Fitting a nanobody to a mixed hydrophobic and charged site on a lipoprotein

This site on the target, a lipoprotein, sets aromatic and aliphatic side chains beside charged groups and exposed loop backbone. The chemical problem is to cover the greasy surface without stranding polar groups away from water. The structures and binding effects described here are computed, not measured.

Target: MKVNFIYRIFKILFLSVLFFSCSSDLDFDQTKDLKLEPVFVTNLAYFNVPATQLANSGGGQVLFDEQFFDAFKEKFFRDNLIKAELDFEIENTIIRDFTVEILLLDANGQILETDSYSVPAYSGNSNVIKYPTEVFENQRLELLKKTAKLAFFVRMAPGPALDQNSTGSLKLRSGATAYMEIE

Starting nanobody: DVQLVESGGGLVQAGGSLRLSCAASGFTFNSYLMYWGRQAPGKGREWVSGILSGSGYTAYASSVKGRFTISRDNAKNTLYLQMNNLKPEDTALYYCARISSGGFITVNDPNAHWGQGTQVTVSS

Numbering runs sequentially along each chain, not by an antibody scheme. Each variant is built on, and compared with, the current lead, initially the starting nanobody. Edits carry forward only when their variant takes the lead.

The G54→S + Y57→M + S101→T variant is predicted to lose affinity. In CDR2, Y57 hydrogen-bonds to target E101 and R155 and rests against I111 and F153, a combination methionine cannot reproduce. That is a plausible cause, since the binder's G54 only grazes the target and its CDR3 residue S101 has no lasting contact. However, the variant yields no reliable structure, and the edits are not separated.

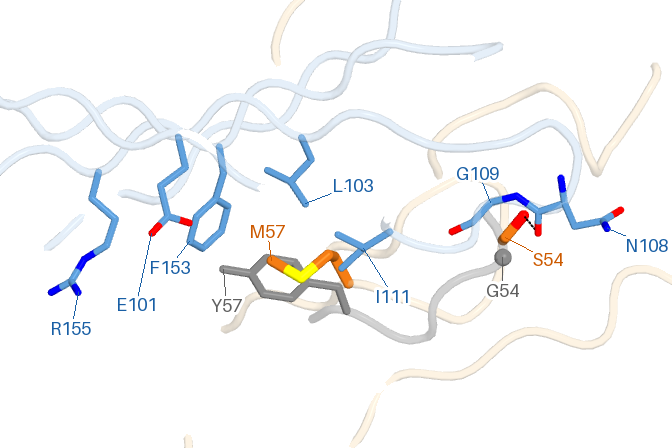
Y57→M + G54→S near target E101, G109, F153 and R155, with old side chains gray, new ones orange and target residues blue. Dashes in these pictures mark polar contacts in a single prediction; the text goes by what most predictions agree on, which may be fewer bonds.

For L33→A + T106→N, the model expects binding to rise, and this becomes the current lead. In CDR1, alanine keeps leucine's contact with target F64 but gives up D65 and E66. In CDR3, N106 meets target Q53 as threonine did, while I99 now reaches target F64 and the I105 backbone bonds to Q53. A smaller residue 33 may let CDR3 settle closer, though either edit could be responsible.

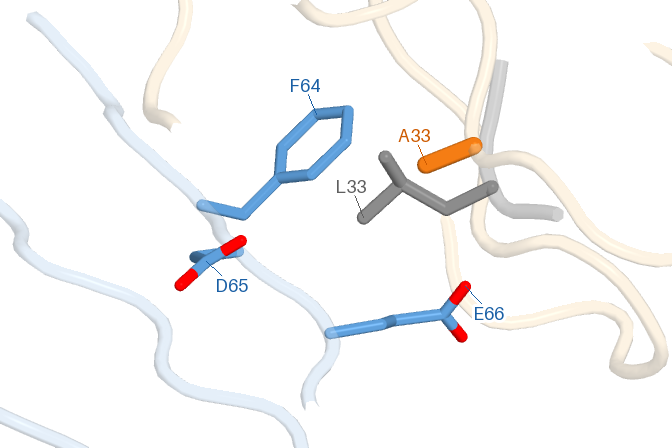
L33→A beside target F64, D65 and E66.

If the binder undergoes A33→W, its complex is predicted to form far less readily. Alanine sits directly against target F64, and with tryptophan the binder can no longer be placed confidently. The indole probably exceeds the available space.

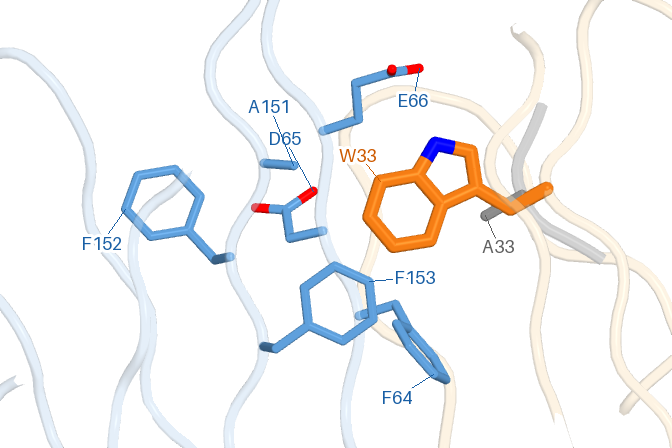
A33→W with target F64, E66 and F153.

Here's the takeaway for I99→G: predicted binding deteriorates sharply. Glycine removes the CDR3 side chain that leans on target F64, and no dependable complex emerges. Lost hydrophobic contact and a floppier loop could both contribute.

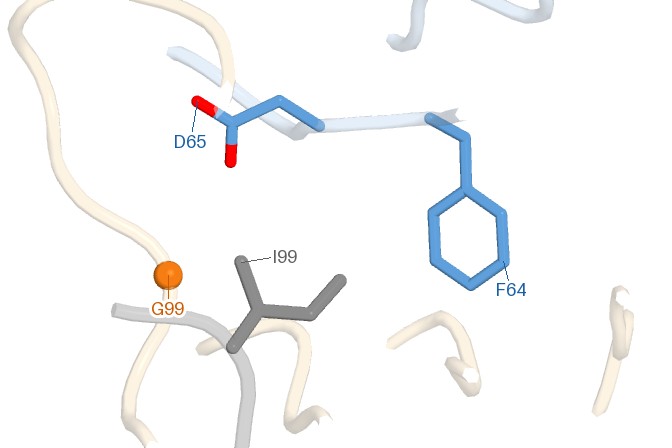
I99→G near target F64 and D65.

The G50→Y + Y57→L variant is thought, on the modelling, to be far less able to bind, and its placement is uncertain. In CDR2, G50 just brushes target F64, so a ring there may collide. Leucine also lacks the hydroxyl that Y57 offers target E101 and R155. Either edit might suffice.

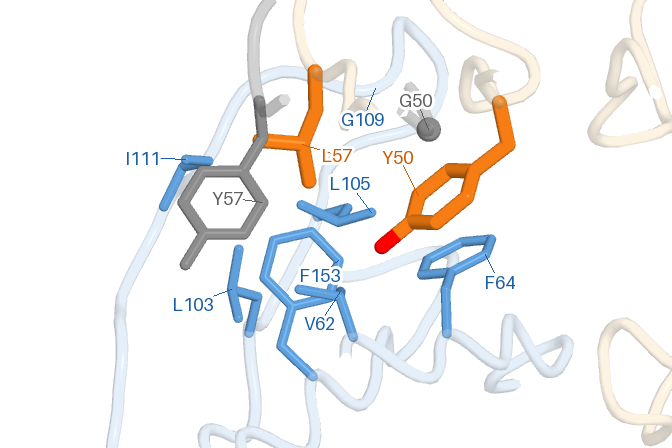
G50→Y + Y57→L with target V62, F64, I111 and F153.

Relative to the current lead, G50→E is predicted to strongly disfavor complex formation. No trustworthy structure shows why, but glutamate would bring bulk and charge beside the ring of target F64. This single edit suggests that glycine's value lies in the room it leaves.

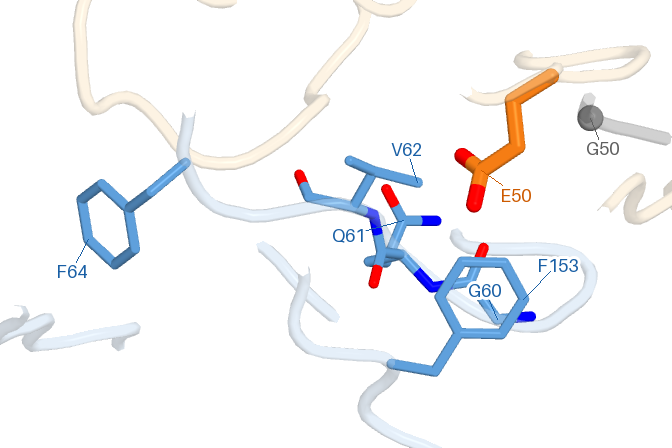
G50→E near target V62, F64 and F153.

The I99→T variant loses affinity in the model. Threonine gives up the contact with target F64 and only skims D65. The binder's F104 also loses target D65, although its A33 gains target E66. Threonine is branched like isoleucine but shorter and polar, so both substitutions at 99 point to a need for hydrophobic reach.

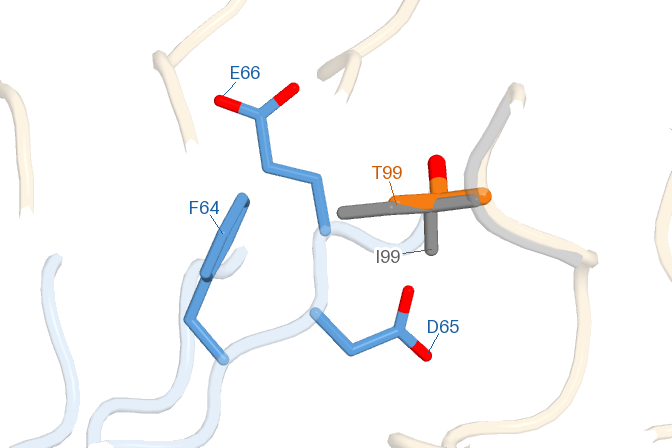
I99→T near target F64, D65 and E66, with the old binder laid onto the new pose.

For N30→G, the model expects binding to hold, and the current lead stays. Either residue at this CDR1 position merely grazes target K149. A new backbone hydrogen bond from S31 to that lysine, and contact between A33 and target E66, bring no evident benefit.

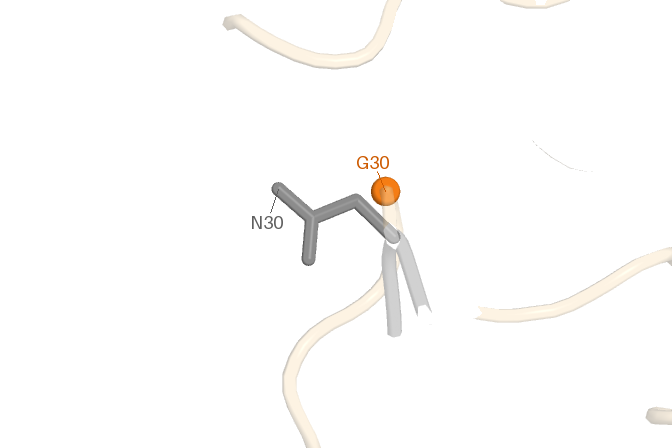
N30→G, with no target residue close enough to be drawn.

If the binder undergoes I105→N, its complex is expected to form far more readily, making this the current lead. The CDR3 isoleucine touches target F64 and bonds through its backbone to Q53. Asparagine instead hydrogen-bonds to the backbone of target V62 and F64, lies against L63 and F64, and pairs its own backbone with that of F64. The binder's G102 also gains a backbone bond to target D65. An amide both donates and accepts hydrogen bonds, which likely suits this exposed stretch of main chain.

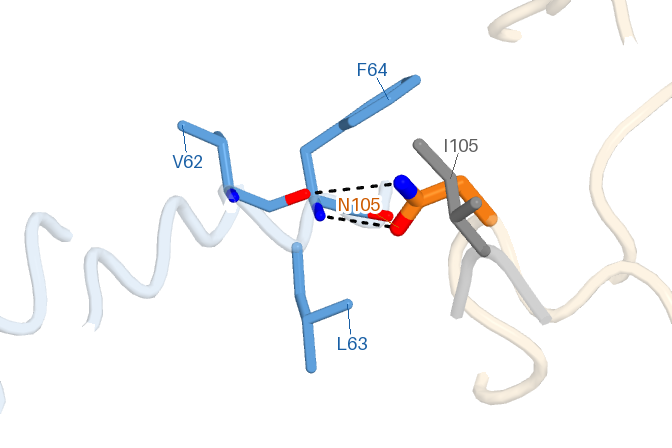
I105→N alongside target V62, L63 and F64.

The takeaway for L52→R + S100→H is that computed binding deteriorates greatly. L52 in CDR2 nestles against target E66, A151 and F153, whereas S100 in CDR3 hardly reaches target D65. A long, charged arginine may fit the leucine's partly nonpolar seat poorly, but with no reliable structure, histidine remains a suspect too.

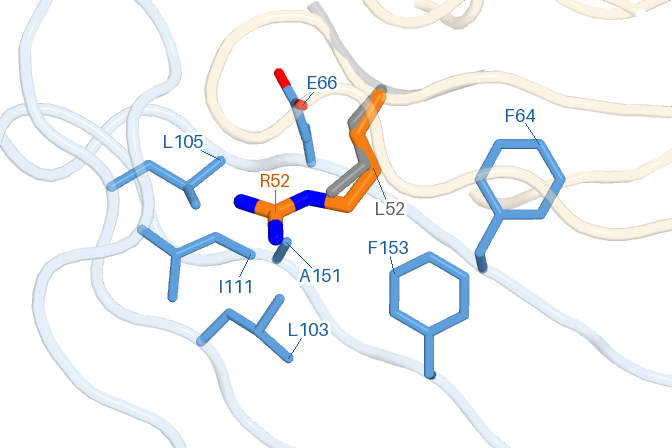
L52→R near target E66, A151 and F153, with the variant laid onto the earlier design's pose.

The F104→I + N105→T variant is predicted to leave the binder much less able to bind. Isoleucine retains target F47, V49 and L63 but loses phenylalanine's contacts with F64, D65 and F152. Threonine keeps the main-chain pairing with target F64 without the amide's hydrogen bonds, and the bond to target D65 passes from G102 to G103. Both CDR3 edits thin the interface, so the blame may be shared.

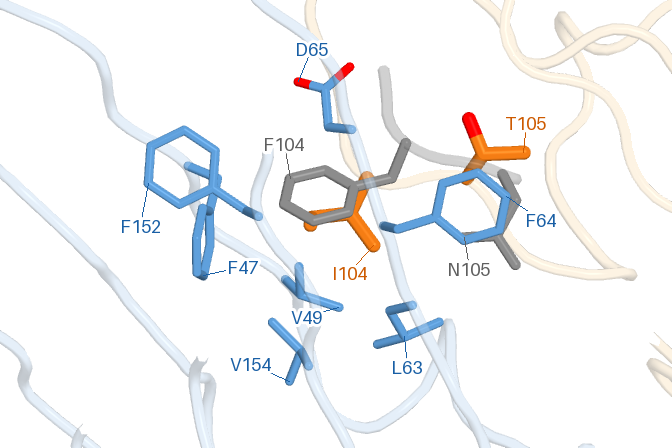
F104→I + N105→T with target F47, V49, L63 and F64.

Relative to the current lead, S53→I seems in the model to disfavor complex formation strongly. This CDR2 serine hydrogen-bonds to target E66 and K149. Isoleucine, lacking a hydroxyl, meets target L63 and G109 in a shifted pose, where W47 loses target F64 and Y57 loses its bond to target R155. Serine apparently helps hold the whole binder in register.

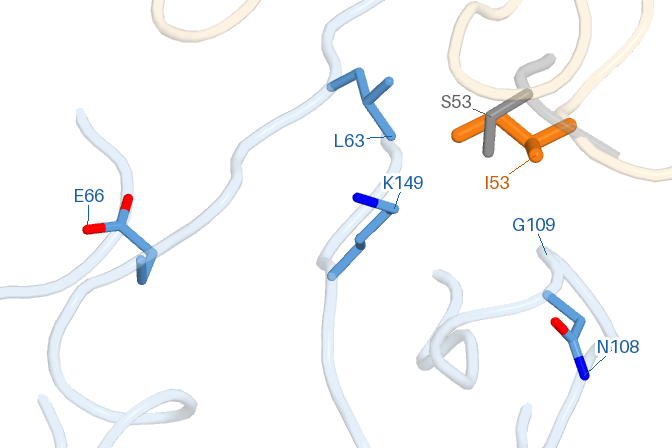
S53→I with target L63, E66, G109 and K149.

The Y35→A + L52→Y + S53→D variant loses much of its predicted affinity. Aspartate would put a negative charge where serine bonds to target E66, tyrosine may overfill the leucine's space, and alanine removes a CDR1 ring that lightly touches target F64. With no credible pose, these explanations remain open.

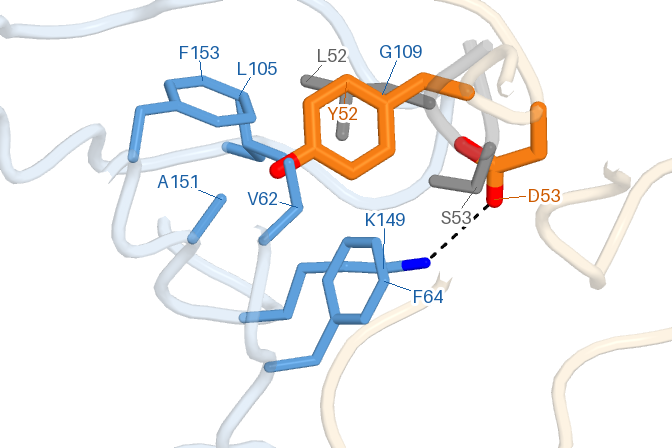
L52→Y + S53→D near target K149, A151 and F153.

For A33→L + S101→D + N105→I, the model expects binding to fall steeply. Isoleucine still touches target F64 but makes none of asparagine's hydrogen bonds. Leucine loses target E66, and aspartate makes no steady contact, perhaps repelled by that acidic loop. The binder's I99 and G102 also let go of the target. Reversing the favorable edit at 105 probably explains at least part of the fall.

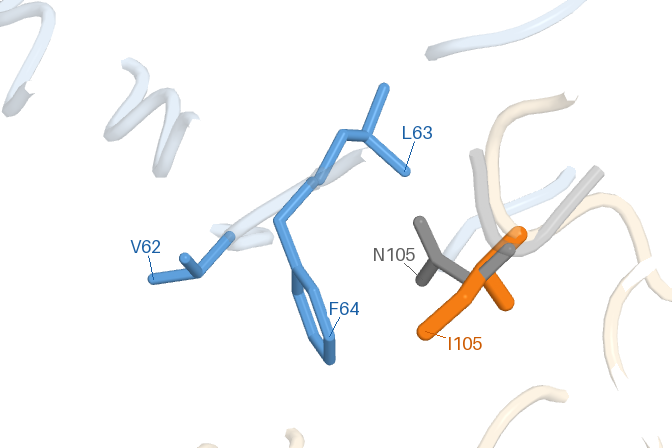
N105→I beside target V62, L63 and F64.

With N30→D + G102→S, the complex is predicted to form less readily. Binder residue 30 still only skims target K149, while serine loses the backbone bond from G102 to target D65. Glycine may permit a CDR3 turn that serine resists, although aspartate's effect is not isolated.

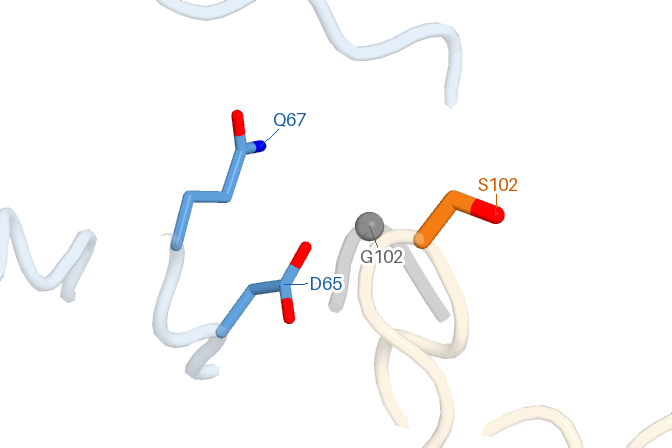
G102→S near target D65 and Q67.

Here's the takeaway for S101→G + N105→I: modelled binding deteriorates sharply. Binder residue 101 remains peripheral. Isoleucine preserves main-chain pairing with target F64 and regains Q53, but the amide's bonds disappear. New backbone bonds from the binder's A33 and G103 do not compensate, again suggesting that the asparagine side chain matters.

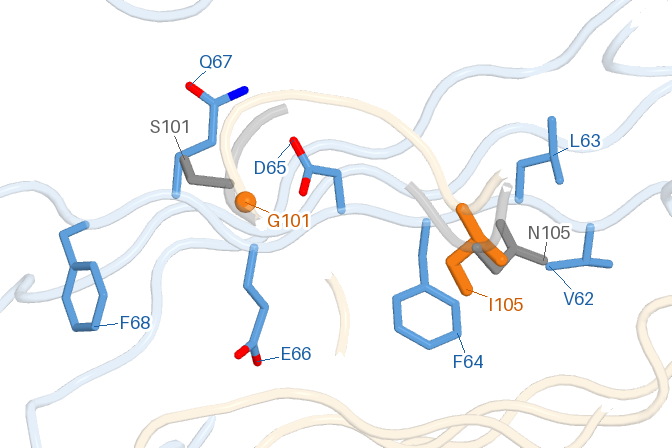
S101→G + N105→I along target residues V62 to F68.

The S31→E + Y57→R + S101→P variant is expected to leave the binder better able to bind, and it becomes the current lead. Arginine trades tyrosine's hydrogen bonds for a salt bridge with target E101, keeping F153 but losing L103 and I111, and approaching the like-charged R155. In CDR1, glutamate gives up serine's contact with target F68 and only brushes E66 and K149. Proline scarcely meets target D65 but may stiffen CDR3. The salt bridge is an attractive explanation, yet no edit earns the credit alone.

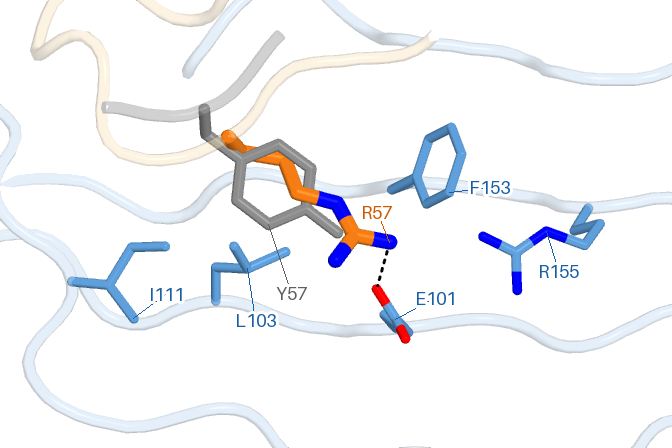
Y57→R with target E101, F153 and R155.

This last variant is the best overall, with a confidently modelled interface and far better predicted binding than the start. It carries S31→E + L33→A + Y57→R + S101→P + I105→N + T106→N.

Final nanobody: DVQLVESGGGLVQAGGSLRLSCAASGFTFNEYAMYWGRQAPGKGREWVSGILSGSGRTAYASSVKGRFTISRDNAKNTLYLQMNNLKPEDTALYYCARISPGGFNNVNDPNAHWGQGTQVTVSS

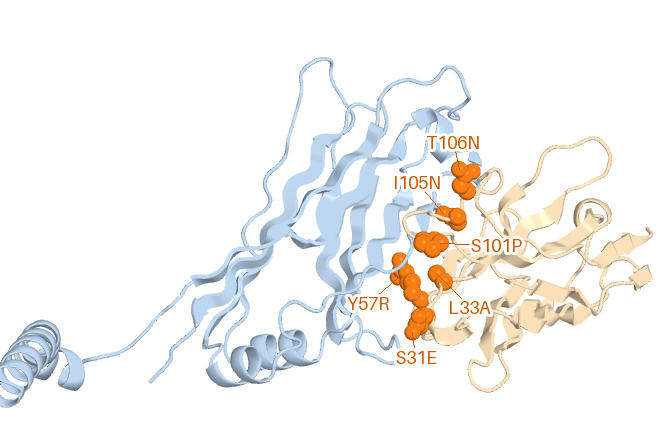
The final complex, with the target pale blue, the binder pale orange and side chains that differ from the start as orange spheres.

The predictions favor a binder that surrounds the target's V62 to E66 segment. Hydrophobic contact comes from I99 against target F64, from aromatic F104 against target V49, L63 and F64, and from L52 against target E66 and A151. Polar anchoring comes from a small hydroxyl at 53, bonding to target E66 and K149, and from glycine at 102, whose backbone meets target D65. Asparagine at 105 is the best-supported single gain, although its earlier hydrogen bonds are not evident in the final model, where it rests against target L63. Position 57 appears to suit a side chain that covers target F153 while offering E101 a polar partner, as arginine and tyrosine do.

The predictions also favor keeping binder positions 33 and 50 small. They argue against crowding target F64 with bulk or charge, shortening the hydrophobic side chain at 99, or replacing the polar groups at 53 and 105 with hydrocarbon.